# Minibinder variants against a DUF7710 domain from Rothia

The target is a DUF7710 domain-containing protein from Rothia, and the sequence used may be a single domain of it. Its binding site spans several strands, the loops beside them and a short helical region. A 91-residue minibinder meets this surface mainly through its third and fourth helices.

Target sequence: MDELYIWVVQGSSASFPSAIFSSREKAVRWIEKYKISGILSKYPLDISIYDWAITQGLFKPKRDDQKTPGFIQSFSTVHIEDSQYVDGVEEG

Starting binder sequence: SEKRKIVEEILRKLDELLSQEKTSPEELIELIEYLIEELDKISSPEANMIKRRLRRMVHYLENVDVSPEEFEEVRRILRKKIARYLKLLLQ

This is the structural model for those sequences.
């Protein structure tokens, strides 16, 4: 299955995402332009992180509690790719 | 320099954990929760953001069953992410 991805930037002092871009290049250009410090994350588009993890083989719900709305809506996975920036420069 | 001392000690413990052949998910959770407690001593937006990310890692580890082979990859991912997050505090 081919999936589209978006690139989300959350600045170091932000409680919420600061910007969303259709490509990593656009996100990095914006980060460099304003010398942003924060985290850049790659999210799949039009699919929840829960459903994405299942399709990627990264998670298989086995217990009933793993199929409840509360579990699904709060689901996260370590496999979401991210990178860190300080003053517009990526930290390794 | 109190912030720097906290971060350096955390990095040292992280390296010790990741050099072990058989670190369990429970041991990794304990380390991450220790890190969250230590980051509570740092008053900054960066520390708050890092703590939120770490709490999500704990939630994942507590709720997702993975094979030993899958856990090796998870441990590698988490070590890399945690080390990079901590560098945000040293700027």
């Amino acid at each position: 299955m081919d999936e589209l991805y978006i690139w989300v930037v959350q600045g170091s002092s932000a409680s919420f995402p600061s910007a969303i871009f259709s490509s990593r290049e656009k996100a990095v250009r914006w980060i460099e332009k304003y010398k942003i410090s924060g985290i850049l994350s790659k999210y799949p588009l039009d699919i929840s992180i829960y459903d994405w993890a299942i399709t990627q083989g990264l998670f298989k719900p086995k217990r009933d509690d793993q199929k409840t709305p509360g579990f699904i809506q709060s689901f996260s996975t370590v496999h979401i790719e991210d990178s860190q920036y300080v003053d517009g420069v990526e930290e390794g | 320099s109190e912030k720097r001392k906290i971060v350096e000690e955390i990095l040292r413990k992280l390296d010790e954990l990741l050099s072990q052949e058989k670190t369990s998910p429970e041991e990794l959770i304990e380390l991450i929760e220790y890190l969250i407690e230590e980051l509570d001593k740092i008053s900054s937006p960066e520390a708050n953001m890092i703590k939120r990310r770490l709490r999500r890692m704990v939630h994942y580890l507590e709720n997702v069953d993975v094979s030993p082979e899958e856990f090796e990859e998870v441990r590698r991912i988490l070590r890399k992410k945690i080390a990079r997050y901590l560098k945000l505090l040293l700027q």

All structures here, and all gains, losses and ties in affinity, are computed rather than measured. Every mutation is in the binder, and each variant is built on and compared with the baseline, the best design up to that point.

## The central strands and the target's Val78 loop

The variant with tyrosine 60 to arginine and leucine 88 to glutamine gives a predicted loss in affinity. In the baseline, binder Tyr60 rests on target Thr77 and Val78, and binder Leu88 on target Gln84. The variant cannot be placed on the target with confidence, so its contacts are unknown. Both mutations make a packing side chain more polar, and either could be responsible.

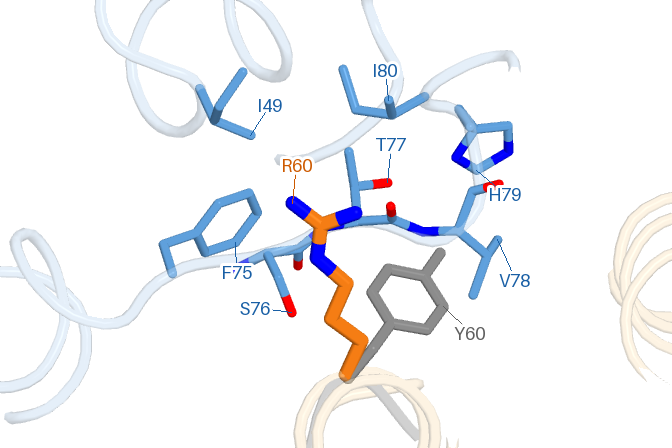
Tyrosine 60 to arginine, laid onto the baseline pose near target Thr77 and Val78, with the old side chain gray, the new one orange and target residues blue. Dashes in these pictures mark polar contacts in a single prediction; the text follows the consensus of the predictions, so the two can differ.

The leucine 88 to methionine variant shows improved binding in the prediction. Leucine reaches only target Gln84, whereas methionine also lies against target Gly38 and Val86. Its longer, unbranched side chain probably covers more of the strand surface while remaining nonpolar. This variant becomes the baseline.

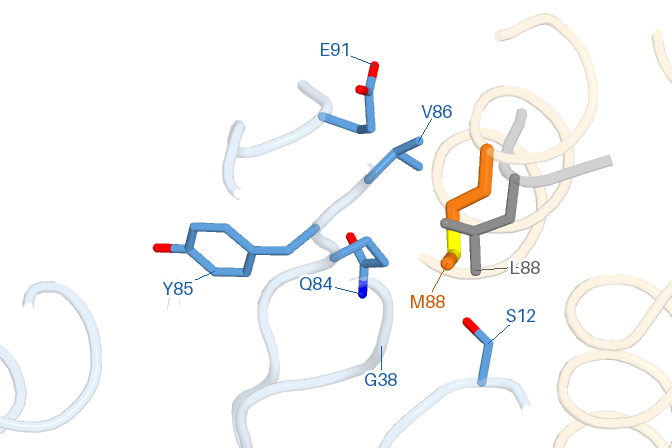
Leucine 88 to methionine, with target Gly38, Gln84 and Val86.

With arginine 52 to tryptophan and arginine 53 to tryptophan, predicted affinity falls far below the baseline. Binder Arg52 had hydrogen-bonded to the backbone of target Ala14, while Arg53 lay on target Ile39 and formed a salt bridge with target Asp82. No reliable pose emerges for the variant. Tryptophan cannot supply that salt bridge, and two rigid rings may be hard to accommodate, but the mutations are not separated.

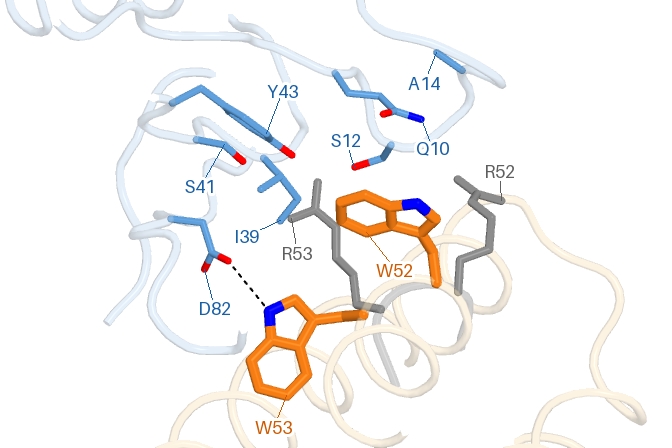
Arginines 52 and 53 to tryptophan, with target Ala14, Ile39 and Asp82.

Set against the baseline, arginine 56 to alanine with tyrosine 85 to asparagine is predicted to bind worse. Binder position 56 only grazes target Ser76 in either form. Binder Tyr85, however, hydrogen-bonds to target Asp82 and packs against both it and Gln84, whereas the shorter asparagine merely brushes target Ile39 and Gln84. Binder Met88 also leaves target Val86, although it gains target Ser12. The contacts point to the missing tyrosine as the likelier cause.

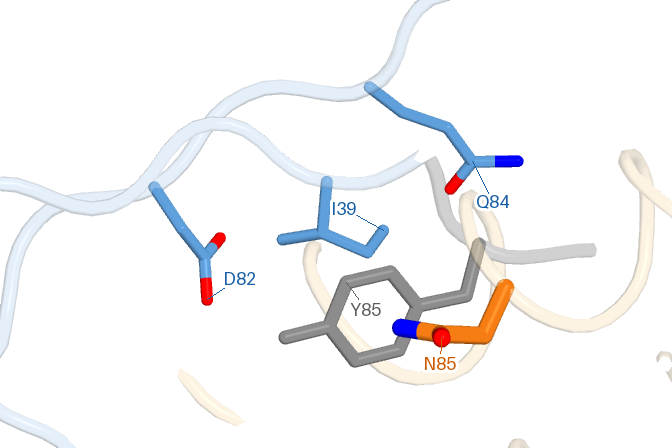
Tyrosine 85 to asparagine, with target Ile39, Asp82 and Gln84.

## The margins of the interface

The variant with methionine 49 to asparagine and arginine 84 to glycine gives a computed gain in affinity. Binder Met49 packed against target Ser12, Gly38 and Ile39; asparagine instead hydrogen-bonds to the backbone of target Ser12 and Ala14. A small amide suits a loop with exposed peptide groups. Binder position 84 gives up its contact with target Gly92 and now only skims target Gln84. Either mutation may contribute, and both enter the baseline.

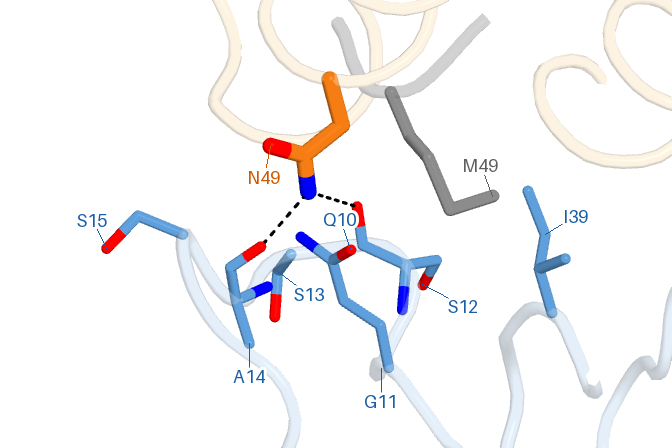
Methionine 49 to asparagine, beside the target loop containing Ser12 and Ala14.

The valine 64 to alanine, leucine 78 to phenylalanine variant shows reduced binding in the model. Binder Val64 sits against target Phe59, which alanine scarcely reaches. At binder position 78, phenylalanine contacts target Val78 just as leucine did. Lost nonpolar packing at position 64 is a plausible explanation, although a cost from the larger ring is not excluded.

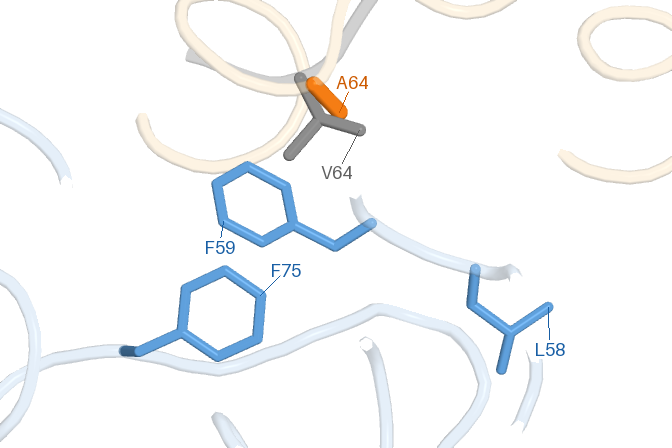
Valine 64 to alanine, with target Leu58, Phe59 and Phe75.

With histidine 59 to phenylalanine and lysine 87 to arginine, predicted affinity rises above the baseline. Binder His59 touched target Phe71, and phenylalanine extends this contact to target Phe75, placing a nonpolar ring against an aromatic patch. Binder position 87 has no persistent target contact before or after. Position 59 is thus the more likely source, though it is not tested alone. Both mutations are carried forward.

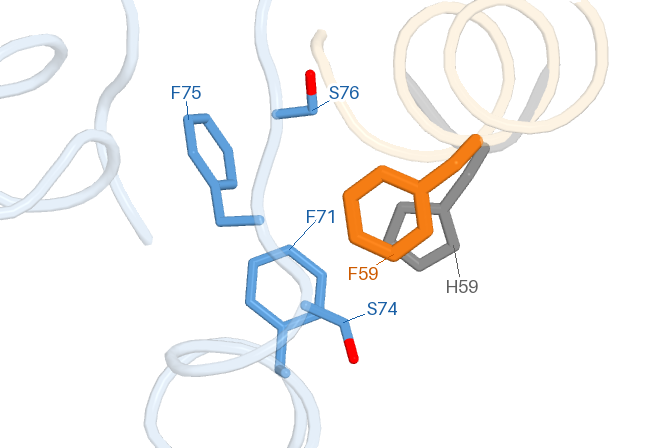
Histidine 59 to phenylalanine, with target Phe71, Ser74 and Phe75.

## The target's Ser12 loop and the surface around Val78

Compared with the baseline, glutamate 46 to proline is predicted to bind far worse. Binder Glu46 lies against target Ser12 and Ser13, but proline is found at target Val86 instead. Binder Asn49 loses its hydrogen bond to target Ser12, and binder Val74 and Leu78 leave target Val78. New contacts from binder Arg56 and Met57 do not make up the difference. Proline lacks both a polar side chain and a backbone NH, and may alter how the start of helix 3 sits on the loop.

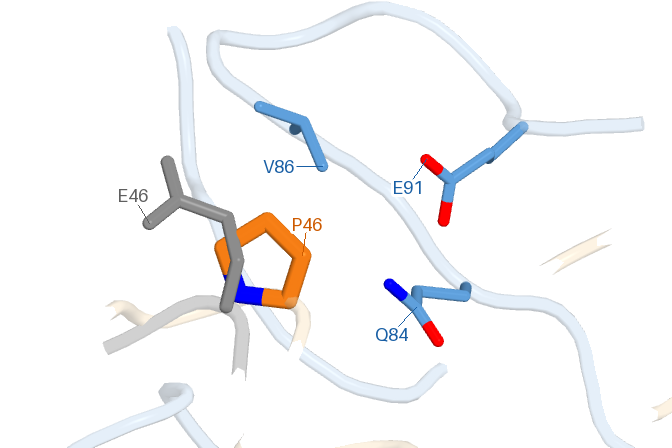
Glutamate 46 to proline, with the old binder laid onto the new pose near target Gln84, Val86 and Glu91.

The leucine 78 to valine variant gives essentially no change in predicted affinity. Either binder side chain packs against target Val78, suggesting that a smaller aliphatic group is sufficient here. The baseline keeps leucine.

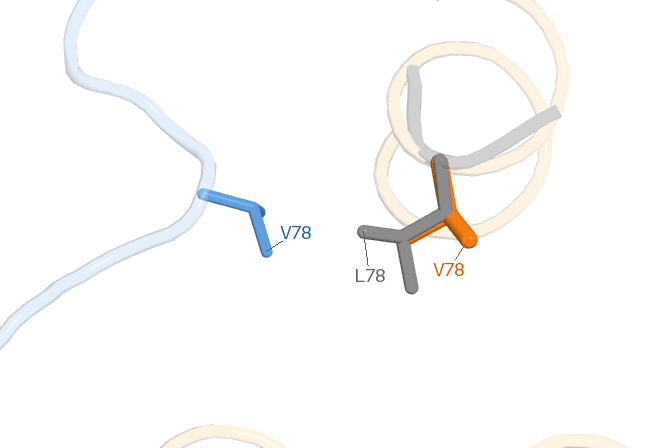
Binder leucine 78 to valine, opposite target Val78.

The asparagine 49 to tyrosine, tyrosine 60 to methionine variant shows greatly reduced binding in the prediction. The binder shifts on the target. Its new Tyr49 abandons the backbone bonds to target Ser12 and Ala14, lying instead on target Ile39 and Asp82 to Gln84 and bonding to the Asp82 backbone. Binder Met60 keeps target Val78 but loses Thr77, and binder Glu46 leaves the serine loop. The ring at position 49 may be too large for the original arrangement, although position 60 could share the cost.

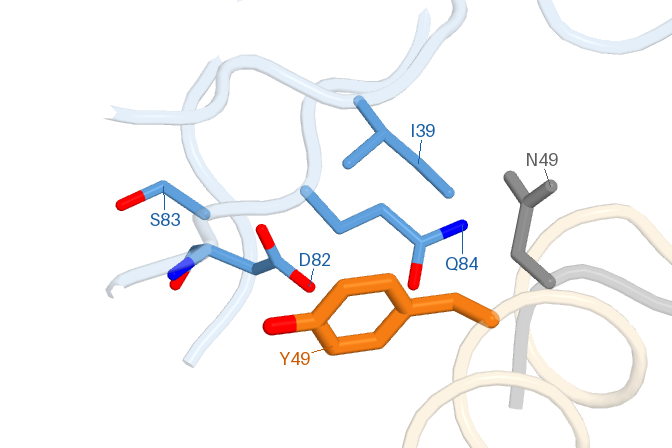
Asparagine 49 to tyrosine, with the old binder laid onto the new pose near target Ile39, Asp82, Ser83 and Gln84.

With asparagine 49 to serine and aspartate 65 to asparagine, computed affinity drops below the baseline. Serine makes only glancing contact with target Ser12 and Ile39, and is probably too short to reproduce the two backbone bonds of asparagine. Binder Asn65 gains a bond to the backbone of target Lys60 and closer contact with target Lys62, but neighboring binder Val64 loses target Phe59. Either mutation could therefore contribute.

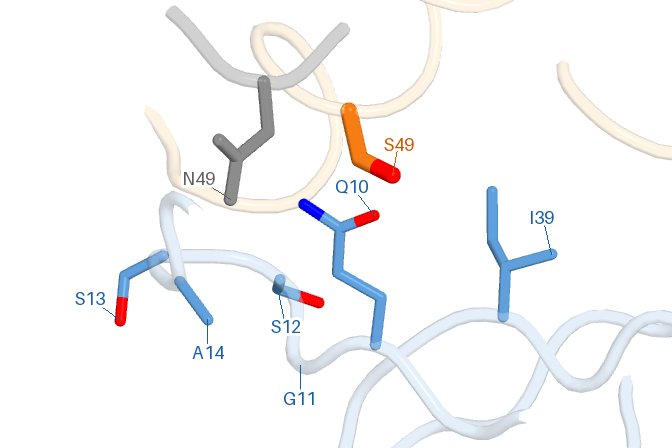
Asparagine 49 to serine, with target Ser12, Ala14 and Ile39.

## Helix 4 and the loops flanking helix 3

Relative to the baseline, lysine 81 to arginine with tyrosine 85 to isoleucine is expected to bind worse. Binder Arg81 preserves the lysine's salt bridge with target Asp82 and its bonds to the backbone of target Val78 and Ile80. Binder Ile85 loses the tyrosine's hydrogen bond to target Asp82 and most of its packing, and binder Met88 leaves target Gly38 and Ile39. The likelier cause is position 85, where isoleucine has neither the ring nor the hydroxyl.

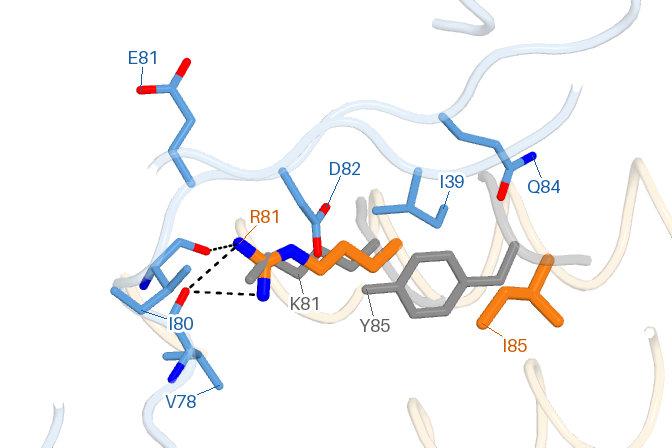
Lysine 81 to arginine and tyrosine 85 to isoleucine, with target Ile39, Val78, Ile80, Asp82 and Gln84.

The glycine 84 to phenylalanine variant gives a large predicted loss in affinity. Where glycine hardly met the target, phenylalanine packs on target Gln84 and Gly92 and bonds to Gln84 through its backbone. However, binder Lys81 and Tyr85 both lose packing on target Asp82, and Tyr85 also loses target Gln84. The rigid ring seems to win peripheral contacts at the expense of central ones.

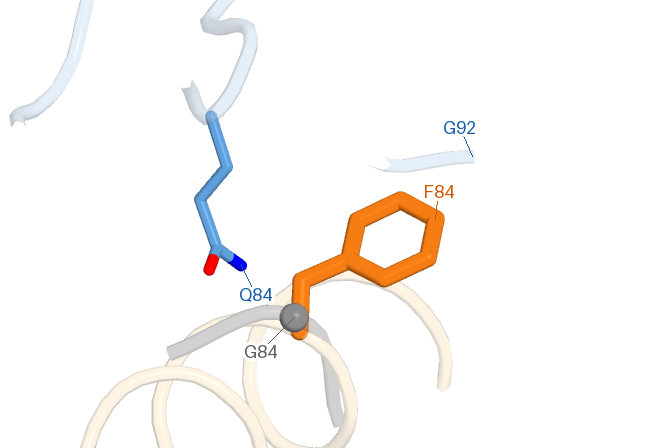
Glycine 84 to phenylalanine, with target Gln84 and Gly92.

The serine 43 to glycine, leucine 78 to valine variant shows about the same binding as the baseline in the model. Binder position 43 makes no lasting target contact in either form. Valine again keeps the contact with target Val78, which binder Met57 now also reaches. Neither mutation is retained.

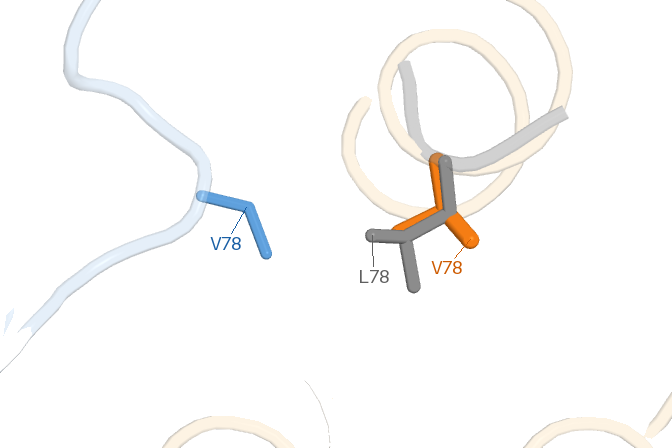
Binder leucine 78 to valine in the double variant, with target Val78.

With proline 25 to lysine and glutamate 46 to proline, predicted affinity decreases sharply from the baseline. Binder position 25, in helix 2, has no stable target contact either way. The pose moves, Pro46 trades target Ser12 and Ser13 for a faint contact with target Gln84, and binder Asn49 loses both of its bonds to the target backbone. Since proline 46 alone is also very costly, it probably accounts for this result.

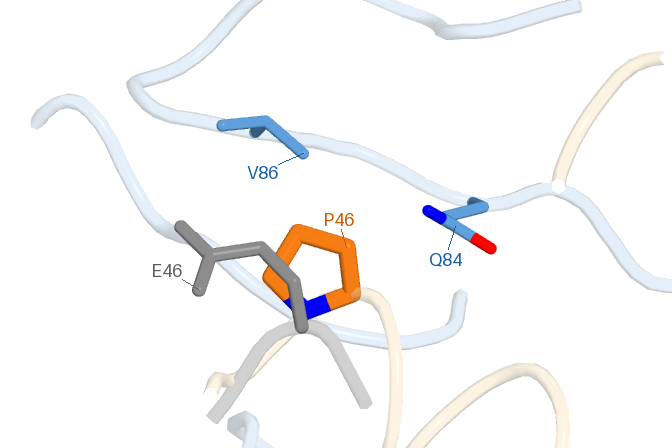
Glutamate 46 to proline, with the old binder laid onto the new pose near target Gln84 and Val86.

Against the baseline, aspartate 65 to leucine with isoleucine 77 to valine is predicted to be a weaker binder. Binder Asp65 only brushed target Lys62, leucine makes no consistent contact, and binder position 77 still meets target Val78. These small changes explain little. Elsewhere, binder Asn63 loses its backbone bond to target Gln66, and binder Lys81 its bond to the backbone of target Val78, so the effect may be indirect.

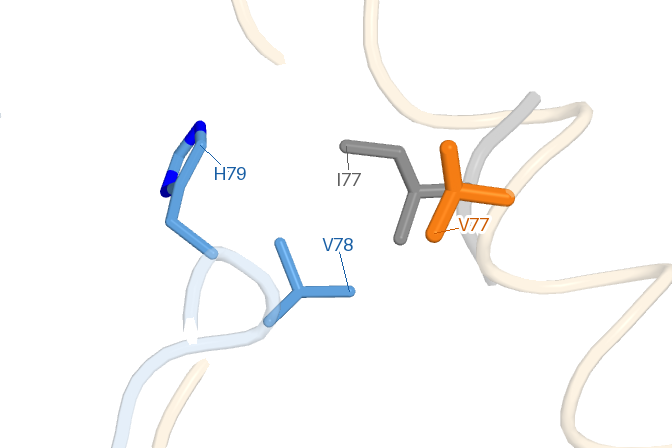
Isoleucine 77 to valine, with target Val78 and His79.

The variant with valine 74 to isoleucine and tyrosine 85 to asparagine gives a large computed loss in affinity. Binder position 74 keeps its contact with target Val78, but Asn85 loses target Ile39 and Asp82 and only skims target Gln84, Glu91 and Gly92. The binder shifts, taking its Glu46 off the serine loop. The outcome agrees with the other replacements of Tyr85, although each comes with a second mutation.

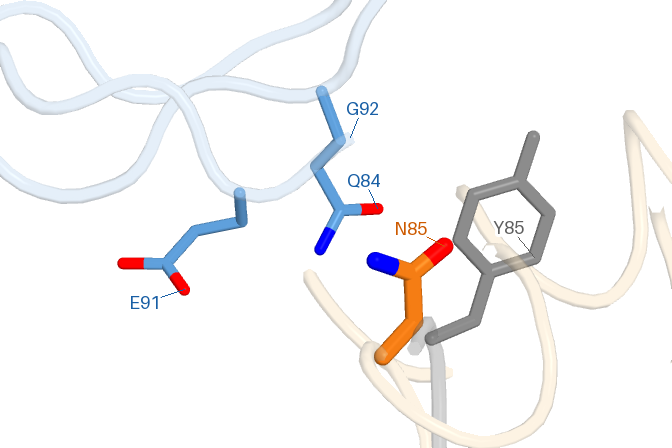
Tyrosine 85 to asparagine, with the old binder laid onto the new pose near target Gln84, Glu91 and Gly92.

## The patch around target Val86

The leucine 17 to lysine, glutamine 91 to histidine variant shows improved binding in the prediction. Binder His91 keeps the glutamine's contact with target Val86 and adds a hydrogen bond to target Glu91, a natural partner for an imidazole NH. Binder position 17, in helix 1, makes no regular target contact, though it could act through the fold. The new bond may explain the gain, and both mutations join the baseline.

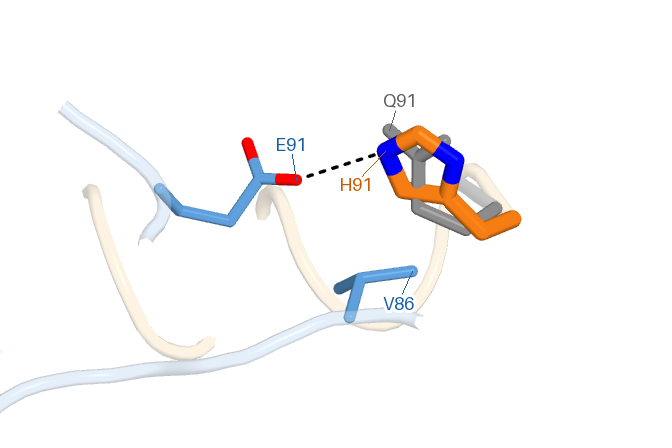
Glutamine 91 to histidine, with target Val86 and Glu91.

With glutamate 46 to aspartate and methionine 88 to tryptophan, predicted affinity roughly matches the baseline. Binder Asp46 stays on the loop and hydrogen-bonds to target Ser12 and the Ser13 backbone. Binder Trp88 exchanges target Val86 for Ser12 and bonds to the backbone of target Gly38 and Tyr85. Meanwhile binder Asn49 loses both bonds to the loop backbone, and binder Arg53 its bond to target Gln10. Gains and losses appear to cancel, and the baseline stands.

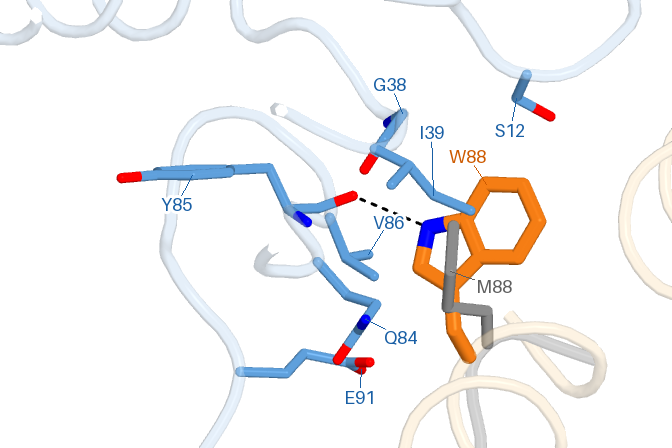
Methionine 88 to tryptophan, with target Ser12, Gly38, Ile39, Gln84, Tyr85 and Val86.

## The whole interface

The best design overall carries leucine 17 to lysine, methionine 49 to asparagine, histidine 59 to phenylalanine, arginine 84 to glycine, lysine 87 to arginine, leucine 88 to methionine and glutamine 91 to histidine. It is predicted to bind far better than the starting design, with a confidently modelled interface.

Final binder sequence: SEKRKIVEEILRKLDEKLSQEKTSPEELIELIEYLIEELDKISSPEANNIKRRLRRMVFYLENVDVSPEEFEEVRRILRKKIAGYLRMLLH

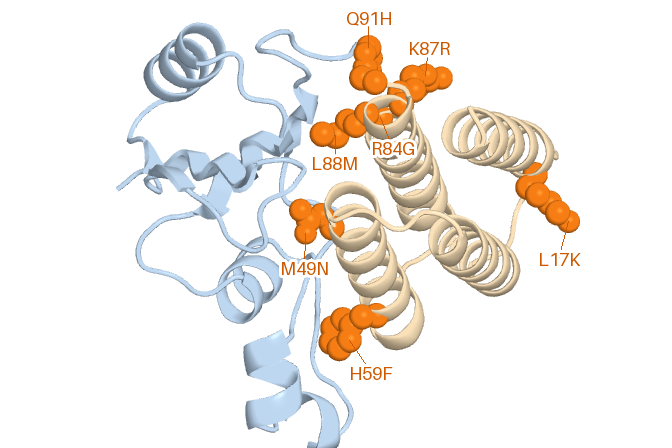
The final complex, with the target pale blue, the binder pale orange and side chains that differ from the start as orange spheres.

At the center of the site, the predictions favor surrounding target Asp82 with positive charges at binder positions 53 and 81 and a tyrosine at 85, which both packs and donates a hydrogen bond. At the target's Ser12 loop, they favor an acidic residue at binder position 46 and an asparagine at 49 that reaches the loop backbone.

Elsewhere the preference is mostly for nonpolar packing. Binder Phe59 and Val64 cover target Phe71, Phe75 and Phe59, while binder Tyr60 and aliphatic residues at 74, 77 and 78 surround target Val78, with leucine or valine serving at 78. Near target Val86, the predictions favor methionine at binder position 88 and a histidine at 91 that can bond to target Glu91.

The clearest things to avoid are proline at binder position 46 and phenylalanine at 84, each strongly disfavored alone. Paired mutations also argue against replacing Tyr85 or Asn49, shortening Val64, or putting tryptophans at 52 and 53. Added contacts do not appear to help when they displace those at the target's Asp82 or Ser12 loop.